The target is translation initiation factor IF-3 from Candidatus Collierbacteria, shown here as a sequence that may be a single domain. In bacteria, IF-3 helps the ribosome begin translation at the correct start codon.

Target sequence: MKFYATNQFIKALEMRVVDETGKQVGLMSKSEALKIAQGRGLDLVEIAPMAKPPVAKIIDFKKFKYLEAKKDRDGKAASGKVEIKEIRFSPFIGQGDMDTRLERIKDILGDGDRVKIVVKFTGRQITKVEFGHDLIKKIMSGLEGMATADGVAKLQGKQLFLILNPSKKANTTKK

The site combines a helix (Val129, Glu130, His133, Lys137), a strand (Lys154, Leu155, Gln156) and the loops around them (Phe121 to Lys128, Gly151 to Ala153, Gly157 and Lys158). It offers greasy patches at Phe121, Val129, Val152 and Leu155, surrounded by mostly basic residues.

The binder is a 64-residue minibinder with three helices.

Starting sequence, the first template: NREEEELRAEIAGYSPEEIERSIRLYQSALAYLQRMLPRAKDPEEVMRNIRQTQRQLEMLYAAQ

The predicted pose of the binder on its target:
Amino acid sequence: MKFYATNQFIKALEMRVVDETGKQVGLMSKSEALKIAQGRGLDLVEIAPMAKPPVAKIIDFKKFKYLEAKKDRDGKAASGKVEIKEIRFSPFIGQGDMDTRLERIKDILGDGDRVKIVVKFTGRQITKVEFGHDLIKKIMSGLEGMATADGVAKLQGKQLFLILNPSKKANTTKK
Amino acid sequence: NREEEELRAEIAGYSPEEIERSIRLYQSALAYLQRMLPRAKDPEEVMRNIRQTQRQLEMLYAAQ
């Protein structure tokens, strides 16, 4: 989350002030802006310190932080700035290792990130792609609807991969 | 494209046994995709995957 100077910690001596609805209040000194904010029982928040003049908003700072945190989460999902975390599997992975990696995948999806499932075909006995597709089906079943597949699995090099997106269920089950 | 350039560089380091196993794996992938195509929800996506798999298989054949 971006740092925001507030109230007496604002260094600017002059600023353009907007109210909590975004309506322009005017160009004024820091002391004048502080008086208005205090008179309304609100805070003065410097939202655009690099603007000329800087821009400040009169708003409850707790509410402002909440809205900015929500905006960052929504922007992450909307902008495609989510990370894609890679989780690797052998086609013959044991159940214990499978369970551990499923838990990791659930955590990643719960954070709003995408998962790239990678099945590596490095064993000399593995020349049938069905082993990789069967494993992916097992993984998707174990995720219990927390993810949606981004198309069909693709083979490149010795790796069968599928990208997973978090579903609404993933966001509501993580606490 | 970048994916094909990366694969070509990877294949350059393959042993003859790795090339042979990769060819068999890609032949298996083609057969799988061809079986999936009649039932595909998005046939054009499957066809793109088939064409990509065929191109990669041709690079493997050239490396034999």

Helix 2 supplies most of the interface. Leu25 sits among greasy target residues, Glu18 pairs with Lys158, and Arg35 pairs with Glu130. Helix 3 adds Glu45 and Asn49 near Val152 and Ala153. All structures and outcomes below are computed by a structure prediction model, not measured, and real binding may differ. For each mutant, try to judge the outcome from the substitutions before reading on.

## Mutant 1: positions 25, 26 and 35

Three substitutions fall on helix 2: leucine 25 to glutamine, tyrosine 26 to leucine, and arginine 35 to tryptophan. In the template, Leu25 packs against target Phe121, Thr127, Val129 and Leu155. Tyr26 lies on Leu155 and Gly157 and hydrogen-bonds to the Gly157 backbone, while Arg35 forms a salt bridge with Glu130.

The mutant is predicted to weaken binding greatly, and the template stays. The model finds no reliable placement for the new side chains. A polar glutamine probably suits the greasy surroundings of Leu25 poorly, but the three changes cannot be separated.

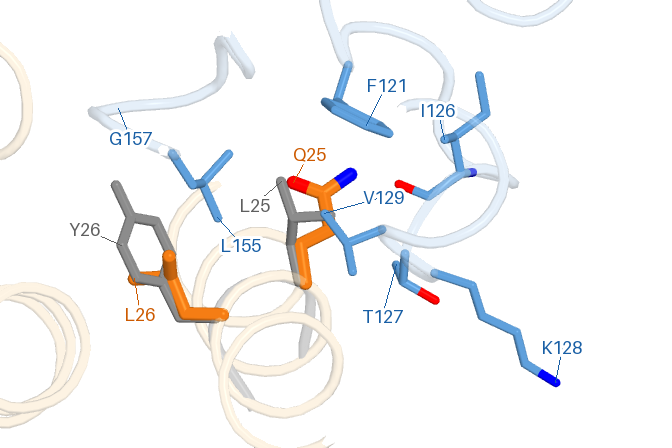
Leucine 25 to glutamine and tyrosine 26 to leucine, laid onto the earlier pose, with old side chains gray, new ones orange and target residues including Phe121, Val129 and Leu155 blue. Each close-up shows one of several predicted models, with close polar atoms joined by dashes; some don't hold up in repeat predictions, and the text doesn't count them.

## Mutant 2: positions 18 and 45

Glutamate 18 becomes arginine, and glutamate 45 becomes proline. Glu18, on helix 2, forms a salt bridge with target Lys158. Glu45, on helix 3, packs against Gly151 and Val152 and hydrogen-bonds to the Val152 backbone.

Predicted affinity is far lower, so the template is unchanged. Neither new residue gets a trustworthy position. Arginine would bring positive charge towards Lys158, a likely penalty, though the proline may contribute as much.

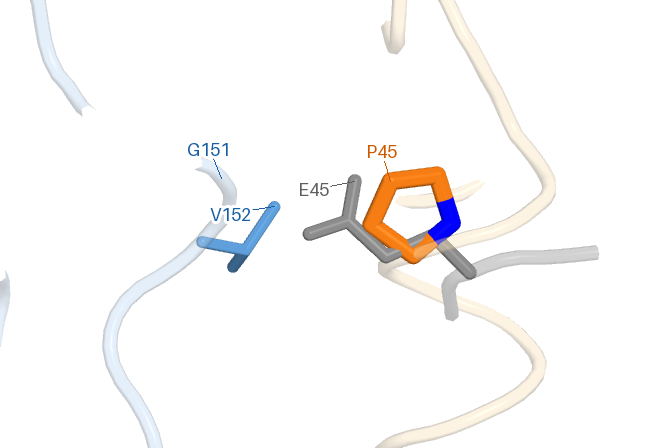
Glutamate 45 to proline, beside target Gly151 and Val152.

## Mutant 3: positions 25 and 56

Leucine 25 is replaced again, this time by tryptophan, along with glutamine 56 to histidine. Leu25 has the same four greasy or partly greasy neighbors as before. Gln56, on helix 3, makes only light contact with target Leu155, Gln156 and Gly157.

By the score, this mutant is much inferior, and the template holds. Again the model cannot settle the binder on the site. Tryptophan is greasy but much larger than leucine, so crowding is a plausible cause; the histidine could equally be responsible.

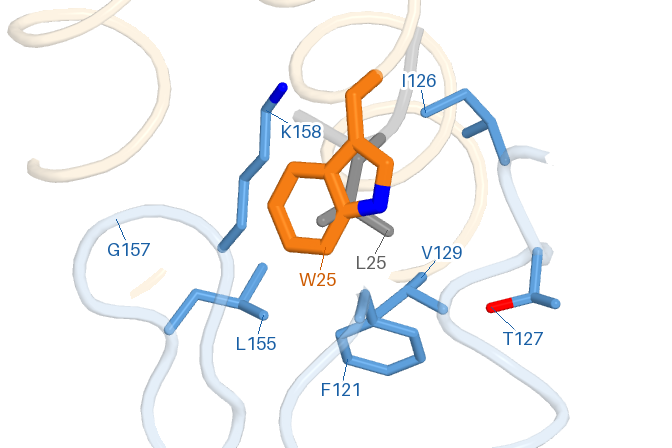
Leucine 25 to tryptophan, near target Phe121, Thr127, Val129 and Leu155.

## Mutant 4: positions 18 and 32

Both substitutions are on helix 2: glutamate 18 to proline and tyrosine 32 to serine. Glu18 pairs with target Lys158, and Tyr32 packs against Val129, Glu130 and His133.

The pair is predicted to weaken binding severely; the template remains. No dependable pose emerges. Proline cannot replace the lost charge and serine cannot replace the lost ring, so either change could matter.

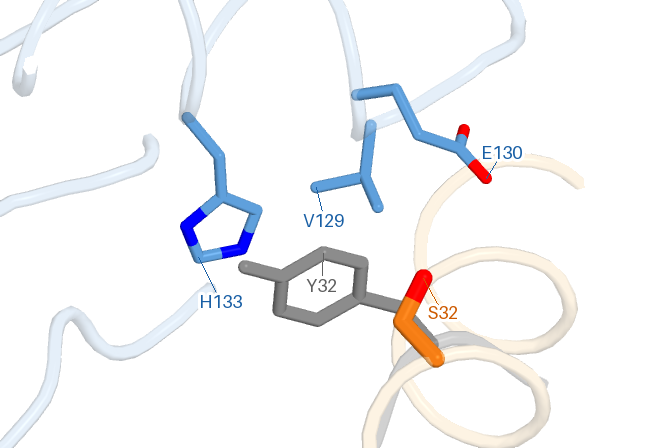
Tyrosine 32 to serine, laid onto the earlier pose, with target Val129, Glu130 and His133.

## Mutant 5: positions 3 and 49

Glutamate 3 on helix 1 becomes alanine, and asparagine 49 on helix 3 becomes leucine. Residue 3 uses its backbone to hydrogen-bond with target Gln156. The Asn49 side chain hydrogen-bonds to the Ala153 backbone.

This mutant is superior by the score and becomes the template. Ala3 keeps the backbone bond, while Leu49 gives up its hydrogen bond and packs against Val152 and Lys154. Elsewhere, Ser28 now packs against Val129 and Ala29 against Leu155, though Arg21 comes near the like-charged Arg124. Leucine's greasy fit with Val152 may help, but the pair was tested together.

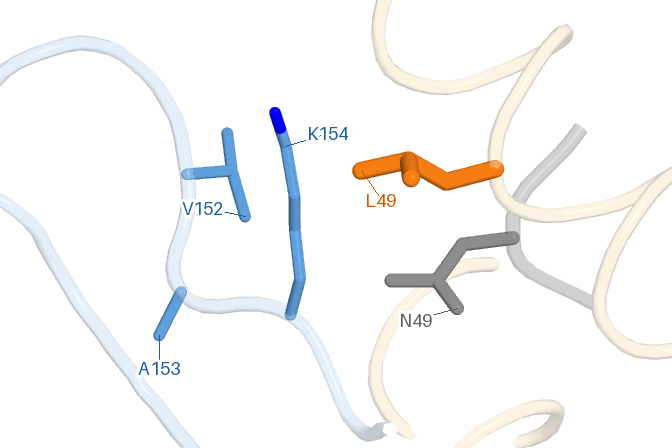
Asparagine 49 to leucine, with target Val152, Ala153 and Lys154.

## Mutant 6: position 29

A single substitution changes alanine 29 to glutamate in the middle of helix 2. Ala29 packs against target Val129 and Leu155.

The change is predicted to strengthen binding, and the mutant is the new template. Glu29 keeps both greasy contacts and adds a hydrogen bond to His133, although Met36 loses its packing against Val152. The added polar contact is the likely source of the gain.

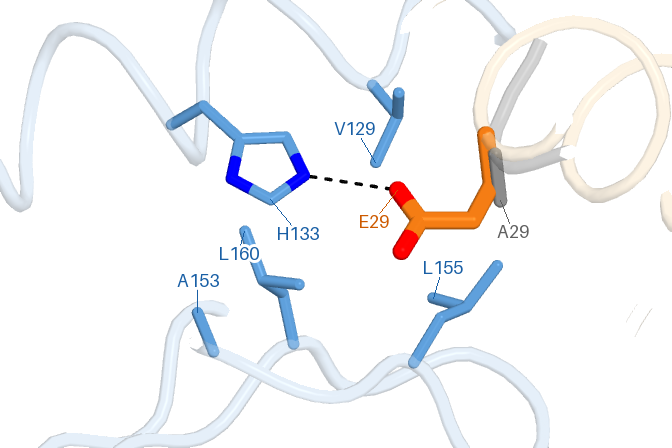
Alanine 29 to glutamate, with target Val129, His133 and Leu155.

## Mutant 7: positions 21, 28 and 45

The set is arginine 21 to phenylalanine, serine 28 to threonine, and glutamate 45 to leucine. Arg21 packs against target Arg124 but lies close to two like charges, Arg124 and Lys158. Ser28 packs against Val129 and hydrogen-bonds to its backbone. Glu45 touches Gly151 and Val152 and bonds to the Val152 backbone.

Predicted affinity is lower, and the template is kept. Phe21 packs against Phe121, Thr122, Gly123, Thr127 and Lys158, and Thr28 keeps its hydrogen bond. Leu45 holds only the packing against Val152. Arg24 and Leu25 lose contact with Thr127, and Gln56 loses a hydrogen bond to Gln156. Leucine's inability to make Glu45's hydrogen bond may contribute, but no single change can be blamed.

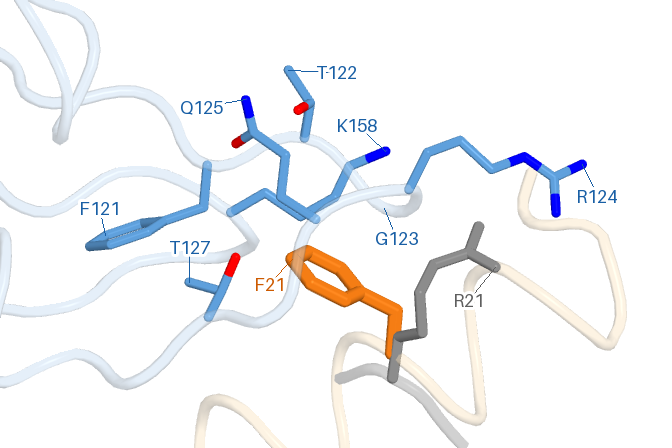
Arginine 21 to phenylalanine, with target Phe121, Arg124, Thr127 and Lys158 among the residues drawn.

## Mutant 8: position 12

Alanine 12, near the end of helix 1, becomes glutamate. The alanine has no lasting contact with the target.

The score is essentially level, and the template does not change. Glu12 also finds no stable partner, which fits a position away from the interface.

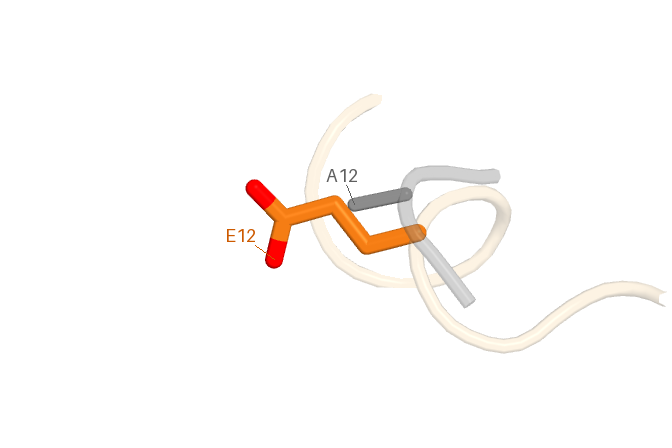
Alanine 12 to glutamate, with no target residue close enough to be drawn.

## Mutant 9: positions 32 and 45

Tyrosine 32 becomes phenylalanine, and glutamate 45 becomes proline. In the current template, Tyr32 packs against target His133, while Glu45 still packs against Gly151 and Val152 and bonds to the Val152 backbone.

The result is a large predicted loss of binding, and the template stands. The model offers no credible pose. Phenylalanine preserves the aromatic ring, so the proline, which cannot make Glu45's side-chain hydrogen bond, is a reasonable suspect, though not a proven one.

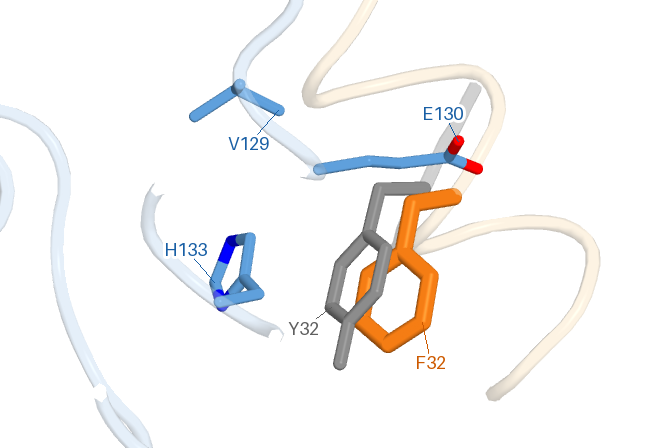
Tyrosine 32 to phenylalanine, laid onto the earlier pose, with target Val129, Glu130 and His133.

## Mutant 10: position 7

Leucine 7 on helix 1 changes to phenylalanine. The leucine makes only glancing contact with target Gln156.

The mutant is inferior by the score, leaving the template in place. Phe7 has no steady contact. Nearby, Ala3 loses its backbone hydrogen bond to Gln156, Tyr26 its packing against Gly157, and Gln56 its bond to Gln156. The bulkier ring probably disturbs this edge of the interface.

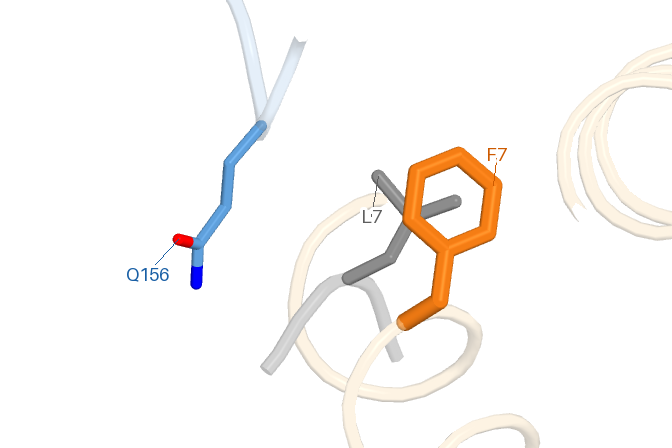
Leucine 7 to phenylalanine, with target Gln156.

## Mutant 11: positions 45 and 46

Two neighbors on helix 3 change: glutamate 45 to glutamine and valine 46 to phenylalanine. Glu45 packs against target Gly151 and Val152 and bonds to the Val152 backbone; Val46 only grazes Val152.

Binding is predicted to be weaker, so the template persists. Gln45 keeps the packing but not the hydrogen bond, and Phe46 now packs against Val152. The lost bond may outweigh the added greasy contact, but the two effects are not separated.

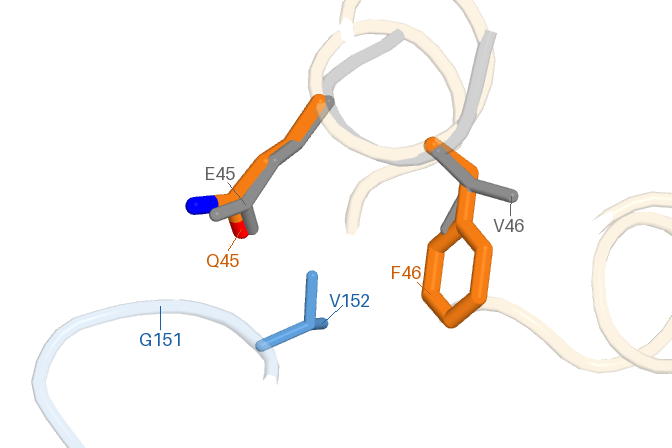
Glutamate 45 to glutamine and valine 46 to phenylalanine, with target Gly151 and Val152.

## Mutant 12: positions 22, 25 and 35

Helix 2 takes three substitutions: serine 22 to glutamate, leucine 25 to tyrosine, and arginine 35 to serine. Ser22 has slight contact with target Lys158, Leu25 packs against Phe121, Thr127, Val129 and Leu155, and Arg35 pairs with Glu130.

Predicted affinity is much lower, and the template is retained. The binder moves to a different pose. There Glu22 pairs with Arg88 and Lys120, Tyr25 packs against Glu86 and Arg88 and bonds to the Arg88 backbone, and Ser35 packs against Lys65. The new pose gives up Leu25's greasy contacts, a likely cost, but which substitution drives the move is unclear.

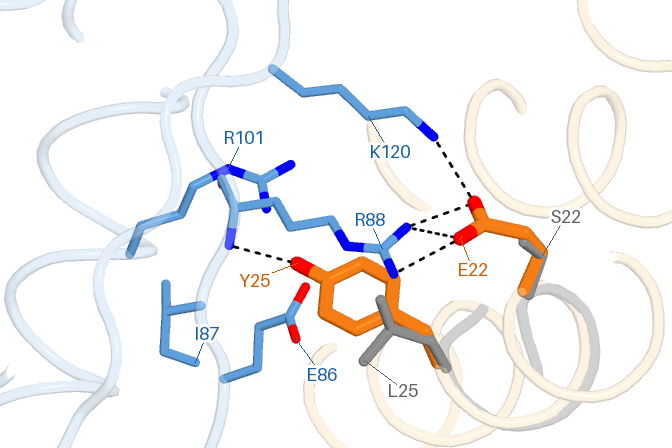
Serine 22 to glutamate and leucine 25 to tyrosine, with the old binder laid onto the new pose, near target Glu86, Arg88 and Lys120.

## Mutant 13: position 31

Alanine 31 on helix 2 becomes glutamate. The alanine makes no steady contact with the target.

The score barely distinguishes mutant from template, and the template is not replaced. Glu31 has no lasting contact either, though Met36 packs against Val152 here. The position appears to face away from the target.

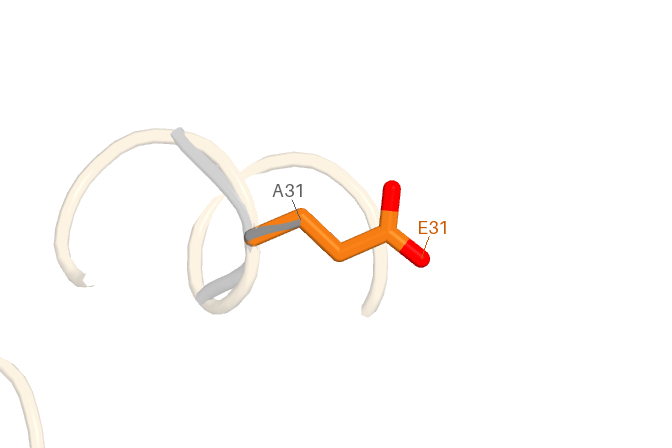
Alanine 31 to glutamate, with no target residue close enough to be drawn.

## Mutant 14: positions 6, 18 and 32

The substitutions are glutamate 6 to tyrosine, glutamate 18 to glutamine, and tyrosine 32 to glutamine. Glu6 only brushes target Gln156, Glu18 forms the salt bridge with Lys158, and Tyr32 packs against His133.

The mutant is far inferior by the score, and the template carries on. Its pose is unreliable. Glutamine lacks the charge to pair with Lys158 and, at position 32, lacks an aromatic ring; either loss could contribute.

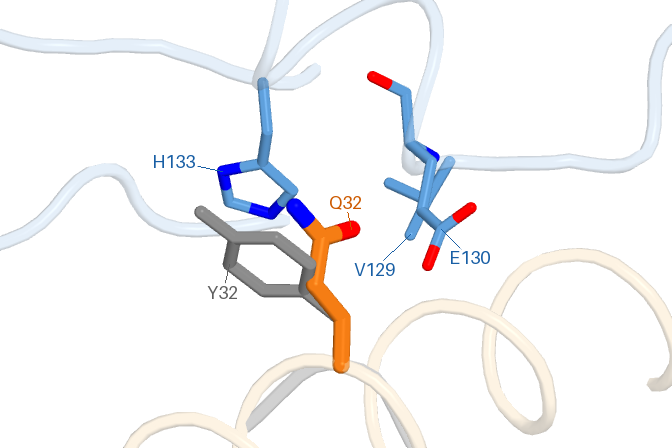
Tyrosine 32 to glutamine, laid onto the earlier pose, with target Val129, Glu130 and His133.

## Mutant 15: positions 1, 26 and 34

Asparagine 1 becomes serine, tyrosine 26 becomes glutamine, and glutamine 34 becomes arginine. Residues 1 and 34 lack steady target contacts. Tyr26 packs against Leu155 and Gly157 and hydrogen-bonds to the Gly157 backbone.

Predicted affinity is higher, and this mutant becomes the template. Gln26 keeps the hydrogen bond and the Leu155 contact; Ser1 and Arg34 still touch nothing steadily. Arg21 now packs against Thr127 and is no longer crowded by Lys158, Met36 packs against Val152, and Gln52 bonds to Lys154. Hydrogen bonds to Gln156 from Ala3's backbone and from Gln56 disappear. With contacts both won and lost, the cause of the gain stays open.

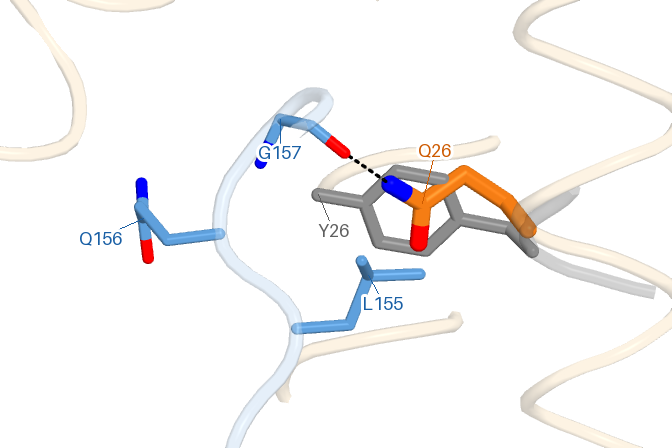
Tyrosine 26 to glutamine, with target Leu155, Gln156 and Gly157.

## Mutant 16: position 56

Glutamine 56 on helix 3 becomes histidine, now on its own. In this template, the glutamine side chain hydrogen-bonds to the backbones of target Leu155 and Gly157.

The substitution is predicted to weaken binding greatly, and the template stays put. His56 packs against Gly157 but makes neither hydrogen bond. Gln26 loses Leu155, Tyr32 loses Val129, and Gln52 loses its bond to Lys154. The histidine probably cannot replace glutamine's paired polar contacts.

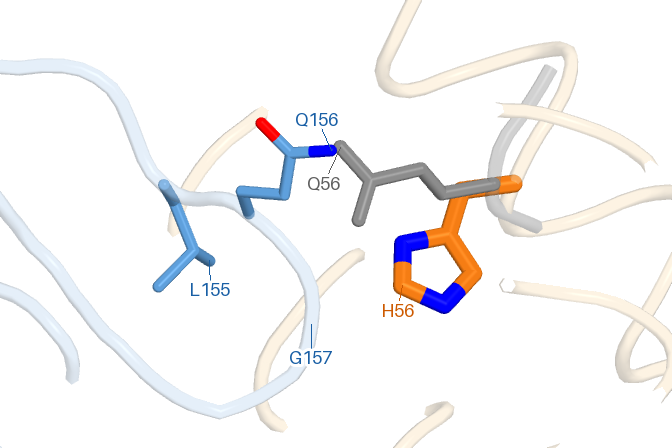
Glutamine 56 to histidine, with target Leu155, Gln156 and Gly157.

## Mutant 17: position 31

Alanine 31 to glutamate returns, now on the newer template. As before, the alanine has no lasting target contact.

There is again no meaningful predicted change, and the template is kept. Glu31 remains without a steady partner, consistent with a position outside the interface.

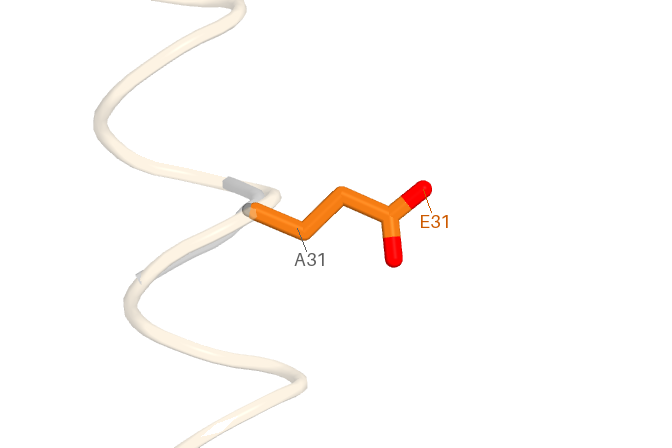
Alanine 31 to glutamate on the newer template, with no target residue close enough to be drawn.

## Mutant 18: positions 26 and 29

Glutamine 26 goes back to tyrosine, and glutamate 29 becomes methionine. Gln26 packs against target Leu155 and bonds to the Gly157 backbone. Glu29 packs against Val129 and Leu155 and bonds to His133.

Binding is predicted to be much weaker, and the template survives. The pose shifts: Tyr26 has no steady contact, Met29 only skims Phe61, and Arg21, Arg24 and Leu25 all leave Thr127. Methionine cannot make Glu29's hydrogen bond, but the reversal at position 26 may matter too.

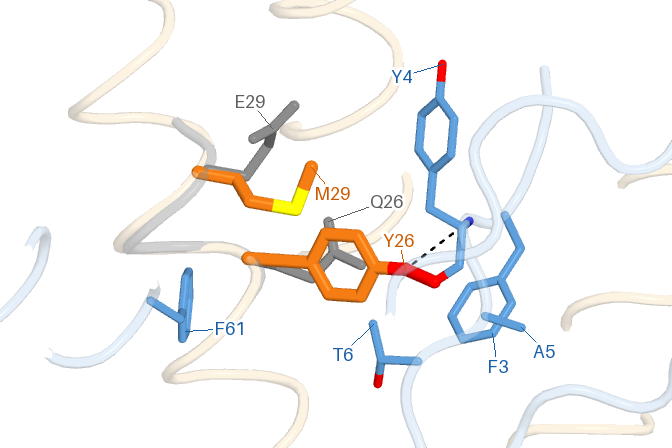
Glutamine 26 to tyrosine and glutamate 29 to methionine, with the old binder laid onto the new pose, near target Phe3, Tyr4 and Phe61.

## The final design and what the target wants

The best design is mutant 15, which also carries the substitutions from mutants 5 and 6. It is predicted to bind far more strongly than the starting design, with a confident interface.

Final sequence: SRAEEELRAEIAGYSPEEIERSIRLQQSELAYLRRMLPRAKDPEEVMRLIRQTQRQLEMLYAAQ

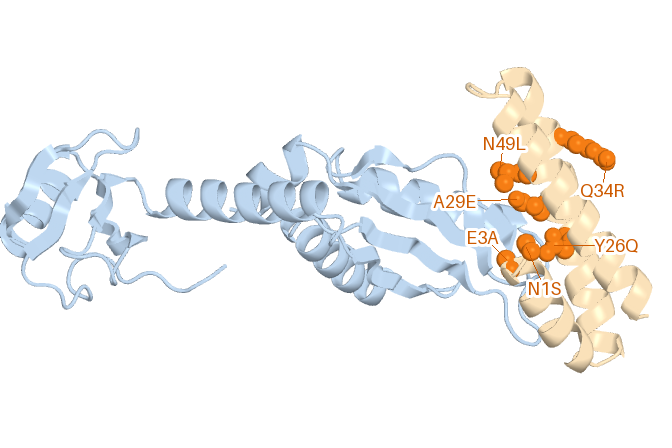
The whole final complex, with the target pale blue, the binder pale orange, and the side chains that differ from the start shown as orange spheres.

The clearest lessons come from substitutions tested alone. At position 29, the predictions favor glutamate, which keeps contact with Val129 and Leu155 while bonding to His133. At position 56, they favor glutamine, which bonds to the backbones of Leu155 and Gly157; histidine is strongly disfavored. At position 7, leucine is preferred to bulkier phenylalanine. Positions 12 and 31 tolerate glutamate but gain nothing from it.

Other lessons are less certain because substitutions came together. Position 25 seems to want leucine among Phe121, Thr127, Val129 and Leu155: every set replacing it with glutamine, tryptophan or tyrosine fares far worse. Position 18 probably needs a negative charge for Lys158, and position 32 appears best left as tyrosine beside Val129 and His133. Arg35, paired with Glu130, also looks worth keeping. At position 45, glutamate, with its bond to the Val152 backbone, is favored over proline, leucine or glutamine. Leucine 49 and glutamine 26 both belong to improved sets, so they are reasonable choices rather than proven causes.

Overall, the predictions favor a compact greasy center on helix 2, ringed by side chains that answer the target's charges and exposed backbone. They advise against oversized or polar replacements at the center, positive charge facing Lys158, and the loss of polar side chains that already have partners.